# Fitting an antibody to a methionine-rich surface of azurin

A surface rich in methionine poses an awkward chemical problem: its flexible, nonpolar side chains are worth burying, but offer few directional interactions to orient a partner. The copper protein azurin presented such a site, built mostly of loops and interspersed with polar residues, to an antibody Fv.

Azurin sequence: MKKAITLLFLSTLAAPALADECALVIEGNDAMQYNLKEMSVPATCKEVTVTLNHTGKMPVTAMGHNWALATTADYQAVATAGMSAGADNNYLPKDDPRVLAHTKLVGGGESTSVTFKTDGLAGKDLTFFCSFPGHFAMMKGTFKVG

Starting Fv: VH: EVQLVESGGGLIQPGGSLRLSCAASGFDLKWYQVSWVRQAPGKGLEWVSVIFHAGDTYYADSVKGRFTISRDNSKNTLYLQMSSLRAEDTAVYYCARPDFGALGYWGQGTMVTVSS VL: DIQMTQSPFTLSASVGDRVTITCRASQSIGNGLNWYQQKPGKAPKLLIYAADELQSGVPSRFSGSESGTDFTLTISSLQPEDFATYYCQQSNPADSTFGQGTKVEIK

Predicted complex (target, then binder):
């Protein structure tokens, strides 16, 4: 008596990964542009992760980008103070409570992320911007929680 | 008020050298990427060179190796050192500063003529 | 190297005409395109940055748009002061490239 062994292959269909509505992607390029003027998350997000991709080729010393968050009332003063703070401080004033979140500086072909809590941010008028000297006038947008 | 004033243009023989200056006022030059752009008589605009905030420099292929951009932050002045000049370098030379990532502020230009 | 091909080279128009000038990039530049106006004997003047953003103080009859690598400057109703030469520029400051220019002349 020969026993036939039937191998049953159980193929599981991988569900497509659901988009994390609390994880956002933004790009910065060699033309001093973000690809977005607005960013938002639902009020249900207790944490937000923002990933900045530098899609250009220029070095961080010439066309560095970051992503920084402040209230709309504060962001220009933060960016101005950041000019003299230097590259070692990501062109942001050190330990300044007006900086609600920030990434590091990156150059072309690089990426960086920040994760921050949304406590107290829902309903506030917030601005995201690049703090590299001279960039914030062009590289900015509105951020909303809720 | 933002102003840029170029100077140092003139008549020079082929192979000669000349230094252009761009005096900036109403802003600190050290915080901006500042450019030279030229225009030959009756021709279009040609980007020449840029110096970035951290000192990185870039040049058009037509001038690379012959021209040097620099600045003196204590004098708030941009320079273009031109050497091995050719007839093709005859142009009005502008300095320009960005506004929103585009060249929003321009000087009046200075004329360089390279002729025997 | 990114090349900017501007057309037409010369355009004849009358006051009140709708004028369209195009610029094509040889590869994708996103919205990194600027438009300038230049009058004889004067420095260029920035009109539009980031493809479609109007510079402060520029009349609303000027507009910009993009479709892929094609960029358009439109003057909705040409005025006497709009007879000039127009240039596009790709906005990478380390390798900037201007289009050849479009001279807008009185018909």
């Amino acid at each position: 008596m020969k026993k036939a062994i039937t191998l049953l292959f159980l193929s599981t269909l991988a569900a497509p990964a659901l988009a994390d509505e609390c994880a956002l992607v933004i790009e910065g390029n060699d033309a001093m542009q973000y690809n977005l003027k607005e960013m938002s998350v639902p009020a249900t997000c207790k944490e937000v992760t923002v990933t900045l991709n530098h899609t250009g080729k220029m070095p961080v010393t010439a066309m560095g980008h970051n992503w920084a968050l402040a209230t709309t009332a504060d962001y220009q003063a933060v960016a101005t103070a950041g000019m003299s703070a230097g590259a070692d401080n990501n062109y942001l004033p050190k330990d300044d409570p007006r900086v609600l979140a920030h990434t590091k500086l990156v150059g072309g072909g690089e990426s960086t992320s920040v994760t921050f809590k949304t406590d107290g941010l829902a309903g506030k008028d917030l601005t995201f911007f690049c703090s590299f000297p001279g960039h914030f006038a062009m590289m900015k947008g509105t951020f909303k929680v809720g | 008020e933002v102003q840029l004033v170029e100077s140092g243009g003139g008549l020079i023989q082929p192979g000669g050298s000349l230094r252009l200056s761009c005096a900036a006022s109403g802003f600190d030059l050290k915080w901006y990427q500042v450019s030279w752009v030229r225009q030959a008589p009756g021709k279009g605009l040609e980007w020449v060179s840029v110096i970035f905030h951290a000192g990185d420099t870039y040049y058009a292929d037509s001038v690379k190796g012959r021209f040097t951009i620099s600045r003196d932050n204590s004098k708030n002045t941009l320079y273009l050192q031109m050497s091995s000049l050719r007839a093709e370098d005859t142009a009005v030379y502008y300095c320009a500063r960005p506004d929103f990532g585009a060249l929003g502020y321009w000087g009046q230009g200075t004329m360089v003529t390279v002729s025997s | 190297d990114i090349q900017m091909t501007q057309s037409p080279f010369t355009l004849s128009a009358s006051v009140g005409d709708r004028v369209t000038i195009t610029c094509r990039a040889s590869q994708s530049i996103g919205n990194g395109l600027n438009w300038y106006q230049q009058k004889p004997g004067k420095a260029p003047k920035l009109l539009i940055y980031a493809a479609d953003e109007l510079q402060s103080g520029v009349p609303s009859r000027f507009s910009g748009s993009e479709s892929g690598t094609d960029f358009t400057l439109t003057i909705s109703s040409l005025q006497p002061e709009d007879f000039a030469t127009y240039y596009c520029q790709q906005s990478n400051p380390a390798d900037s490239t201007f289009g050849q220019g479009t001279k807008v002349e009185i018909k």

Every structure and outcome here reflects a computational view of the interface, not a laboratory measurement. Antibody residues are marked HC (heavy chain) or LC (light chain) and numbered sequentially along each chain; unmarked residues belong to azurin. Each design was made from, and compared with, the best so far, called the working design.

## 1. HC Gln33, HC Gly101 and LC Ser91

Changing HC glutamine 33 to aspartate, HC glycine 101 to lysine and LC serine 91 to glutamate was predicted to reduce binding greatly. The original residues had grazed Ala31, Met32 and Met138, and the variant could not be placed reliably. Charges were probably ill suited to such nonpolar neighbours.

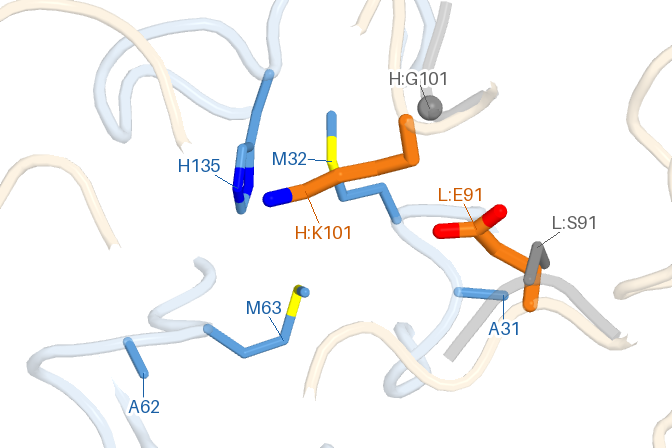
HC glycine 101 to lysine and LC serine 91 to glutamate, overlaid on the earlier pose, with old side chains gray, new ones orange and azurin residues, including Ala31 and Met32, blue. Each close-up shows one of several predicted models, with close polar atoms joined by dashes; the text goes by what most predictions agree on, which may be fewer bonds.

## 2. HC Phe52 and LC Tyr49

Against the working design, HC phenylalanine 52 to valine with LC tyrosine 49 to leucine was predicted to leave a far poorer binder. HC Phe52 had rested against Met58 and Ala62, and LC Tyr49 against Met138. No dependable complex emerged, perhaps because smaller aliphatic groups could not replace the broad faces that rings offer methionine.

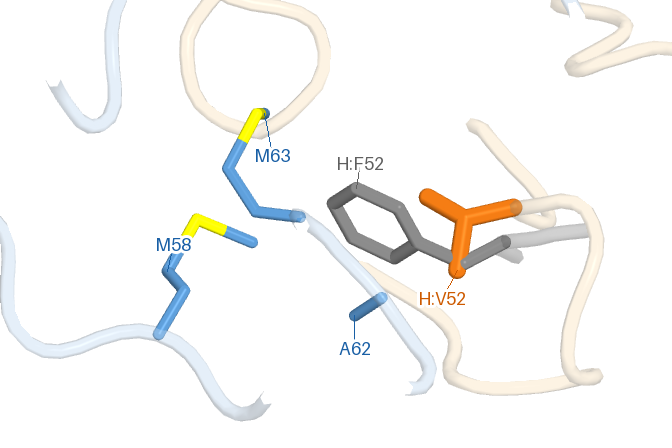
HC phenylalanine 52 to valine beside Met58, Ala62 and Met63.

## 3. HC Phe100, LC Ile29 and LC Asn31

The design with HC phenylalanine 100 to alanine, LC isoleucine 29 to threonine and LC asparagine 31 to glycine was a far stronger predicted binder and became the working design. Where HC Phe100 had pressed on Ala137, alanine only skimmed Gly134, Ala137 and Met138. LC Thr29 gained a backbone hydrogen bond to Asn29, while LC Gly31 eased away from Gln33. LC Ser91 settled against Ala31, and the Lys37 salt bridge passed from LC Glu53 to LC Asp52. Removing bulk may have let the loops seat better, although no substitution was isolated.

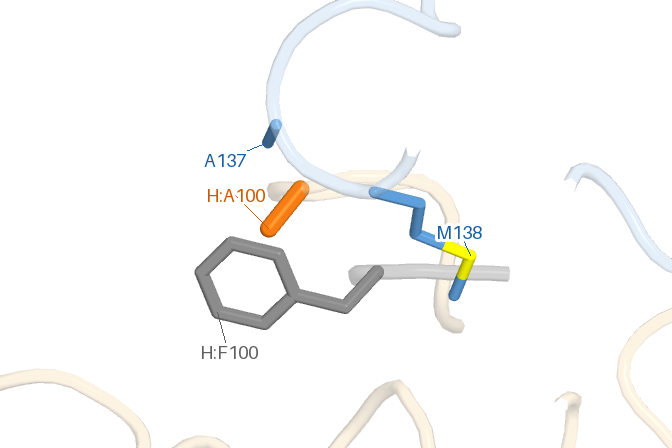
HC phenylalanine 100 to alanine beside Ala137 and Met138.

## 4. HC Gln33 and LC Gly30

Changing HC glutamine 33 to tyrosine and LC glycine 30 to isoleucine was predicted to enhance binding, and both were carried forward. LC Ile30 packed against Asn29, which glycine had only brushed, while HC Tyr33 made marginal contact with Met32. Elsewhere, HC Trp31 gained packing with Pro133, and HC His53 with Phe132 and Pro133. These gains apparently outweighed losing the LC Thr29 hydrogen bond, the LC Asp52 salt bridge and the LC Ser91 packing.

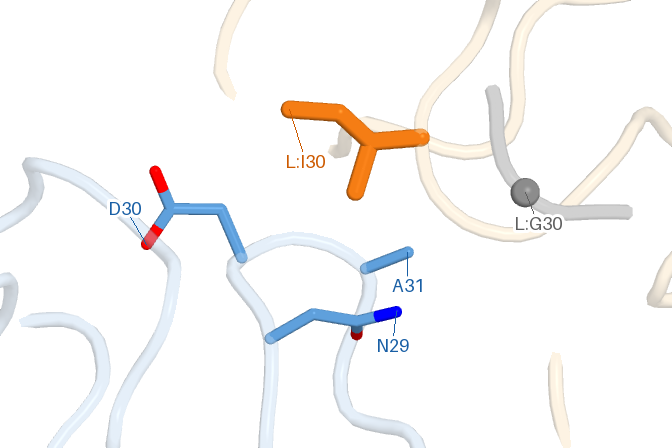
LC glycine 30 to isoleucine near Asn29, Asp30 and Ala31, with the old binder overlaid on the new pose.

## 5. HC Gly101 and LC Ala94

Relative to the working design, HC glycine 101 to leucine with LC alanine 94 to valine was expected to give a much poorer binder. The small originals had lain beside Met138 and Met58, respectively, and their replacements yielded no reliable pose. Both were nonpolar, suggesting a problem of space or backbone shape.

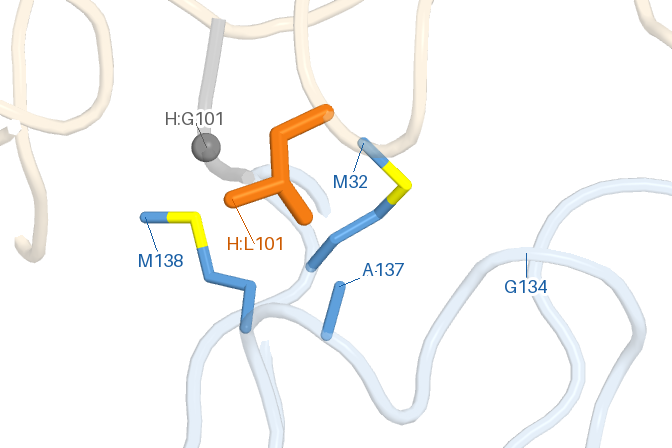
HC glycine 101 to leucine among Met32, Gly134, Ala137 and Met138.

## 6. LC Tyr49 and LC Pro93

The design with LC tyrosine 49 to aspartate and LC proline 93 to leucine was comparable in predicted binding and was not adopted. LC Asp49 still met Met138, so that contact did not require a ring. LC Leu93 kept the Met63 contact, adding packing on Ala31 and a hydrogen bond between its backbone and that of Asp30. Any gain may have been offset by placing a charge beside methionine.

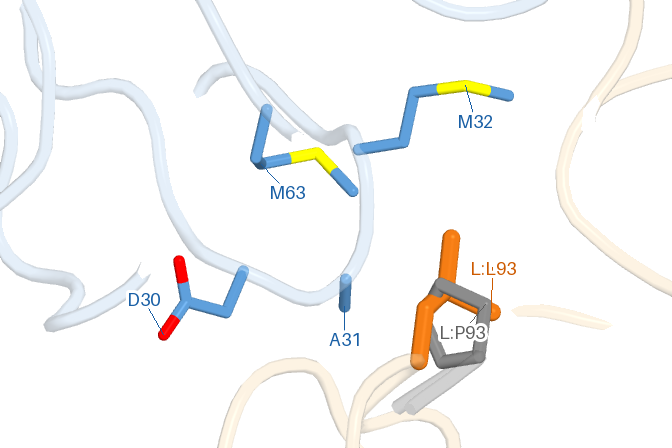
LC proline 93 to leucine near Asp30, Ala31 and Met63.

## 7. HC Ala100 and LC Gly31

Reverting HC alanine 100 to phenylalanine and LC glycine 31 to asparagine was predicted to reduce binding sharply. The ring again lay against Ala137, but LC Asn31 traded the glycine's backbone hydrogen bond to Gln33 for glancing contacts, and LC Ile30 lost its packing on Asn29. This supported the value of a small residue at one or both positions.

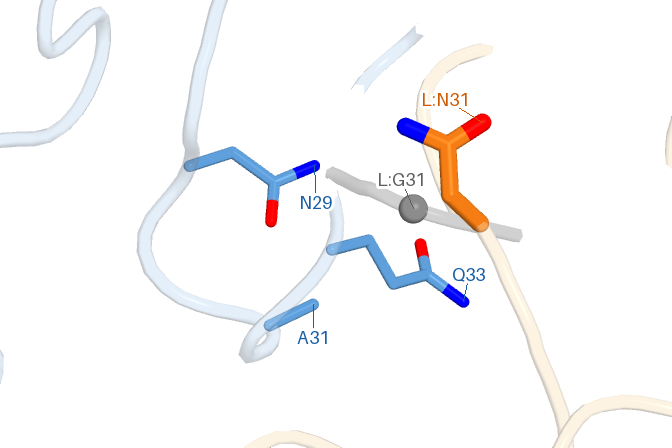
LC glycine 31 to asparagine near Asn29, Ala31 and Gln33.

## 8. HC Gly101, LC Glu53 and LC Pro93

Against the working design, HC glycine 101 to arginine, LC glutamate 53 to aspartate and LC proline 93 to tryptophan left a far poorer predicted binder. LC Glu53 had paired with Lys37 and LC Pro93 had rested on Met63, but the variant had no trustworthy placement. Large side chains beside Met138 and Met63 plausibly caused crowding.

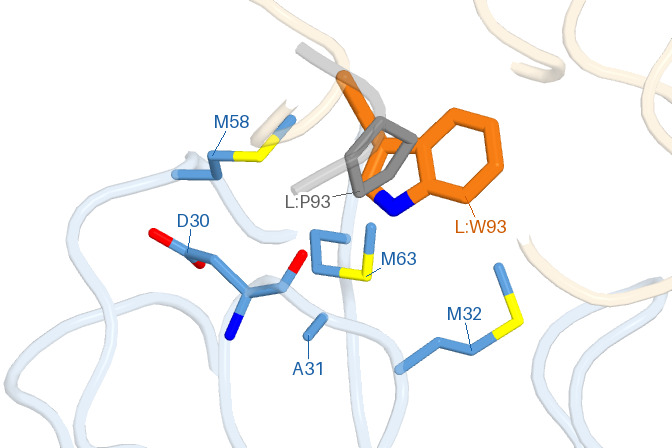
LC proline 93 to tryptophan near Met32, Met58 and Met63.

## 9. HC Tyr58, HC Ala100 and LC Glu53

The design with HC tyrosine 58 to phenylalanine, HC alanine 100 to glycine and LC glutamate 53 to threonine roughly matched the working design in computed binding and did not replace it. HC Phe58 preserved the packing on Met58, HC Gly100 still grazed Met32 and Met138, and LC Thr53 gave up the Lys37 salt bridge. Neither the hydroxyl nor that bridge seemed essential, although opposing effects could have cancelled.

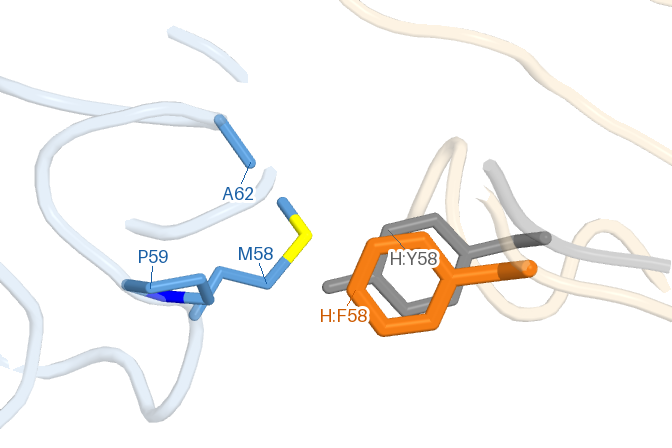
HC tyrosine 58 to phenylalanine beside Met58, Pro59 and Ala62.

## 10. HC Gly101, LC Gly31 and LC Asn92

Changing HC glycine 101 to arginine, LC glycine 31 to aspartate and LC asparagine 92 to glutamate was predicted to weaken binding severely. The originals had adjoined Met138, Gln33 and Asp30, respectively; the new contacts could not be assigned with confidence. Loss of the glycines and repulsion from Asp30 were both possible causes.

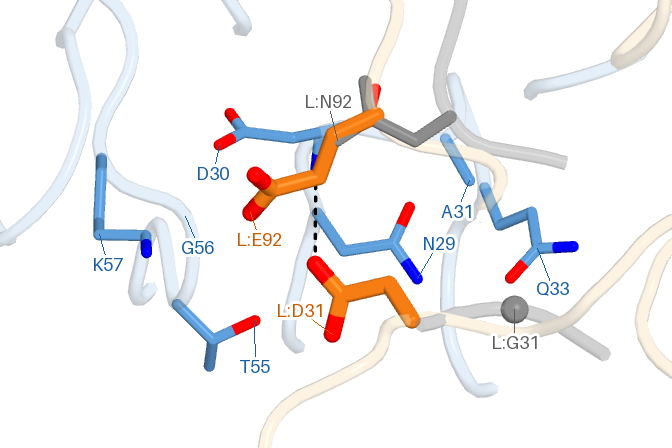
LC glycine 31 to aspartate and LC asparagine 92 to glutamate near Asp30, Gln33 and Lys57.

## 11. HC Gly101, LC Gly31 and LC Ala94

Compared with the working design, HC glycine 101 to proline, LC glycine 31 to proline and LC alanine 94 to threonine gave a much poorer modelled binder. No convincing pose was found. Proline restricts the backbone and lacks an amide hydrogen, so it may have distorted the loop beside Met138 or broken the hydrogen bond to Gln33. The threonine also introduced polarity where alanine had met Met58.

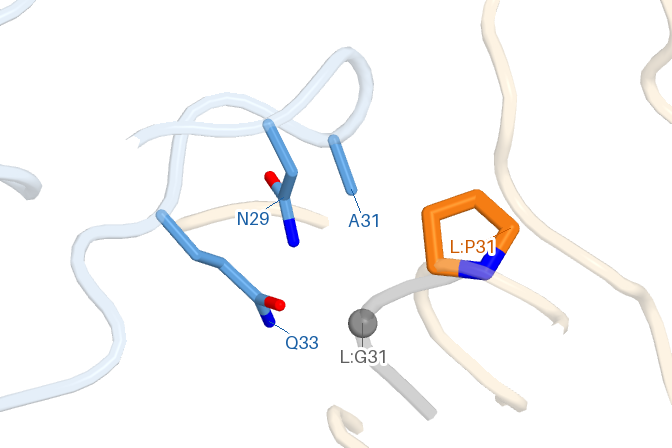
LC glycine 31 to proline near Asn29, Ala31 and Gln33.

## 12. HC Tyr33, HC Ala100 and LC Pro93

The design with HC tyrosine 33 to phenylalanine, HC alanine 100 to leucine and LC proline 93 to asparagine was a far weaker predicted binder. HC Phe33 lost a faint contact with Met32, while LC Asn93 kept the Met63 contact with a more polar group. HC Leu100 pressed against Ala137 and Met138, recalling the phenylalanine of design 7 and suggesting that bulk there was costly despite added contact.

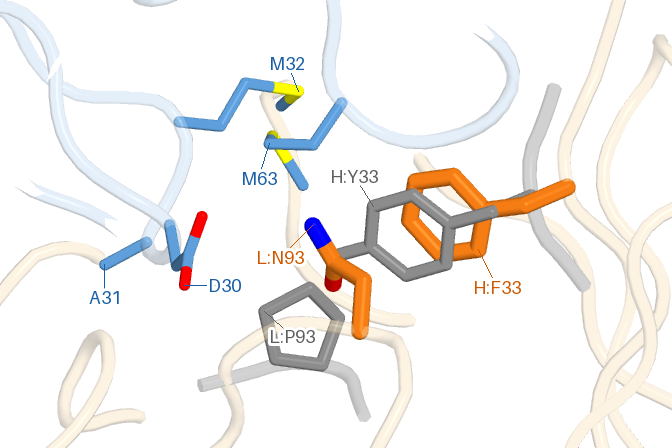
LC proline 93 to asparagine and HC tyrosine 33 to phenylalanine near Met32 and Met63.

## 13. HC Ala54 and HC Tyr58

Changing HC alanine 54 to histidine and HC tyrosine 58 to glutamate was predicted to reduce binding greatly. HC His54 stayed against Thr61, but HC Asp56 no longer packed there, and HC Glu58 lost contact with Met58. Since phenylalanine had been tolerated in design 9, the missing ring was a likely contributor.

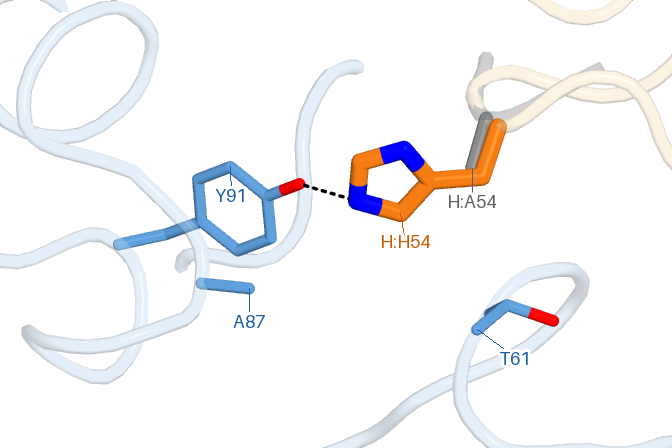
HC alanine 54 to histidine near Thr61, Ala87 and Tyr91.

## 14. HC Asp99, LC Ser91 and LC Asn92

Against the working design, HC aspartate 99 to asparagine, LC serine 91 to tyrosine and LC asparagine 92 to serine were expected to leave a far poorer binder. HC residue 99 stayed out of steady contact, LC residue 91 still only brushed Ala31, and LC Ser92 lost light contacts with Asp30 and Met58. These changes explained little, although the accompanying loss of the LC Gly31 hydrogen bond to Gln33 may have mattered.

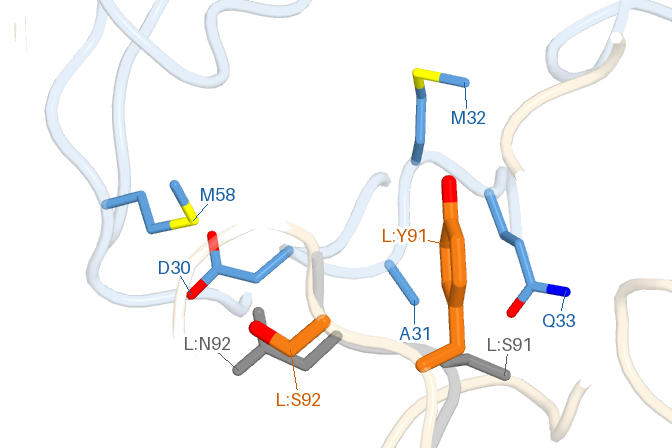
LC asparagine 92 to serine and LC serine 91 to tyrosine near Asp30, Ala31 and Gln33.

## 15. HC Tyr58 and HC Asp99

The design with HC tyrosine 58 to leucine and HC aspartate 99 to tyrosine was a much weaker computed binder. Although nonpolar, HC Leu58 did not hold Met58, and HC Asp56 again lost its packing on Thr61. New contacts from HC Tyr99 and HC Ala100 to Met138 apparently could not compensate, or were themselves unfavourable.

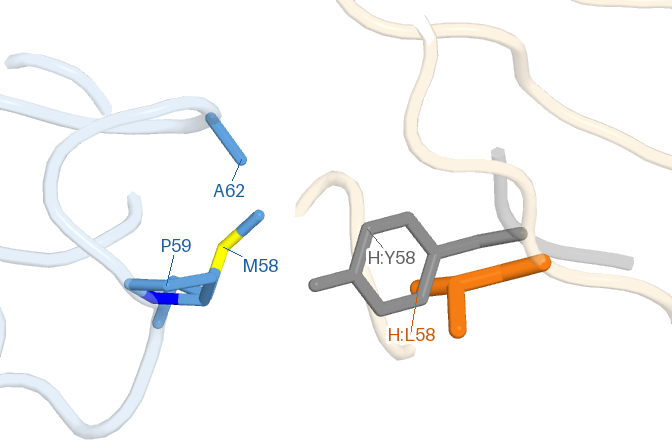
HC tyrosine 58 to leucine beside Met58, Pro59 and Ala62.

## 16. HC Asp99 and HC Gly101

Changing HC aspartate 99 to serine and HC glycine 101 to lysine was predicted to reduce binding steeply. HC residue 99 made no steady contact in either form, whereas HC Lys101 lay against Met138, which glycine had scarcely reached. The contacts alone did not explain the decline; partial burial of a charge or an altered loop shape might have been responsible.

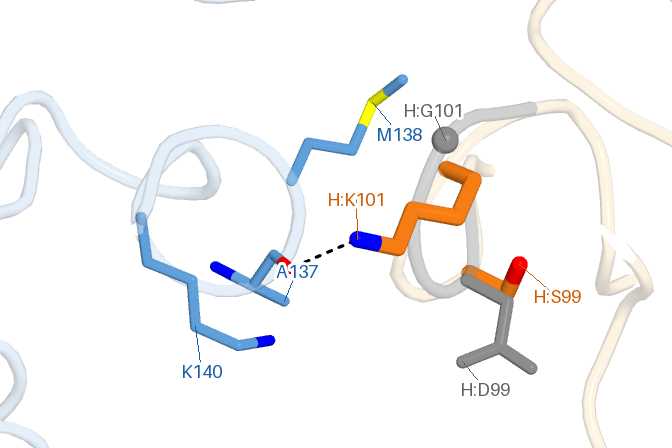
HC glycine 101 to lysine and HC aspartate 99 to serine near Ala137, Met138 and Lys140.

## 17. HC Phe52, HC Asp56 and HC Gly101

Relative to the working design, HC phenylalanine 52 to alanine, HC aspartate 56 to leucine and HC glycine 101 to arginine gave a far poorer predicted binder, with no reliable pose. The substitutions removed a ring covering Met58 and Ala62, removed a hydrogen-bonding partner of Thr61 and added bulk near Met138. Any of these could have contributed.

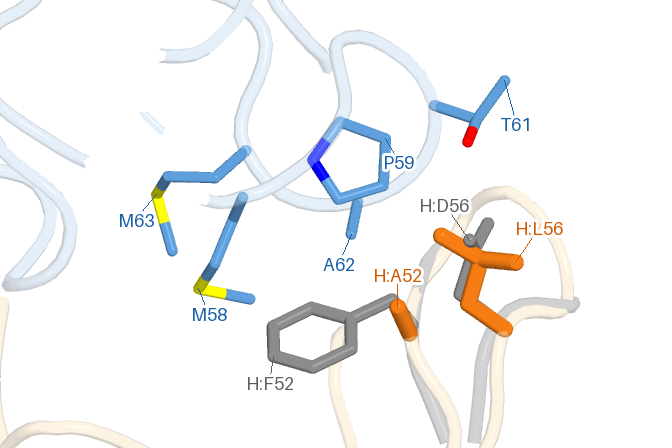
HC aspartate 56 to leucine and HC phenylalanine 52 to alanine, overlaid on the earlier pose near Met58, Thr61 and Ala62.

## What the predictions favoured

Design 4 was the best overall, with a confidently modelled interface and far better predicted binding than the start. It combined HC glutamine 33 to tyrosine, HC phenylalanine 100 to alanine, LC isoleucine 29 to threonine, LC glycine 30 to isoleucine and LC asparagine 31 to glycine.

Final Fv: VH: EVQLVESGGGLIQPGGSLRLSCAASGFDLKWYYVSWVRQAPGKGLEWVSVIFHAGDTYYADSVKGRFTISRDNSKNTLYLQMSSLRAEDTAVYYCARPDAGALGYWGQGTMVTVSS VL: DIQMTQSPFTLSASVGDRVTITCRASQSTIGGLNWYQQKPGKAPKLLIYAADELQSGVPSRFSGSESGTDFTLTISSLQPEDFATYYCQQSNPADSTFGQGTKVEIK

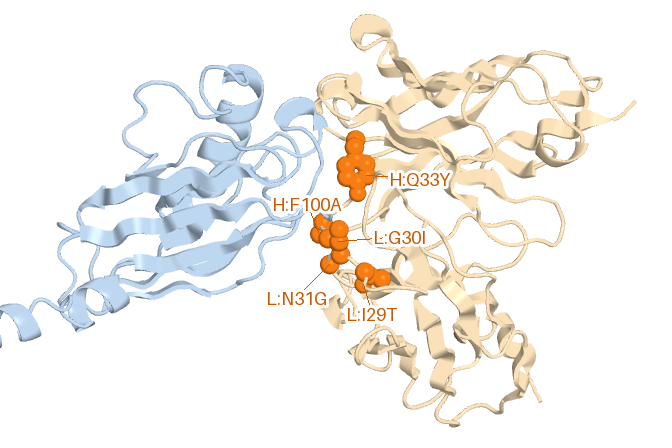
The final complex, with azurin pale blue, the Fv pale orange and side chains differing from the start as orange spheres.

The predictions favoured aromatic cover for Met58 from HC Phe52 and from tyrosine or phenylalanine at HC 58, with HC Ala54 and the hydrogen-bonding HC Asp56 against Thr61. HC Trp31, HC Tyr32 and HC His53 engaged Met83, Tyr91 and Phe132 through Gly134, but were never varied. Nonpolar LC Ile30, LC Pro93 and LC Ala94 met Asn29, Met63 and Met58, respectively. LC Tyr49 on Met138 and LC Glu53 on Lys37 appeared more replaceable.

Small residues were favoured elsewhere: alanine or glycine at HC 100, and glycine at HC 101 and at LC 31, whose backbone bonded to Gln33. Because substitutions always came in groups, these preferences remained inferences. On that evidence, a binder for this site should avoid bulk at those three positions, keep its rings over Met58, and not be judged by added contact alone.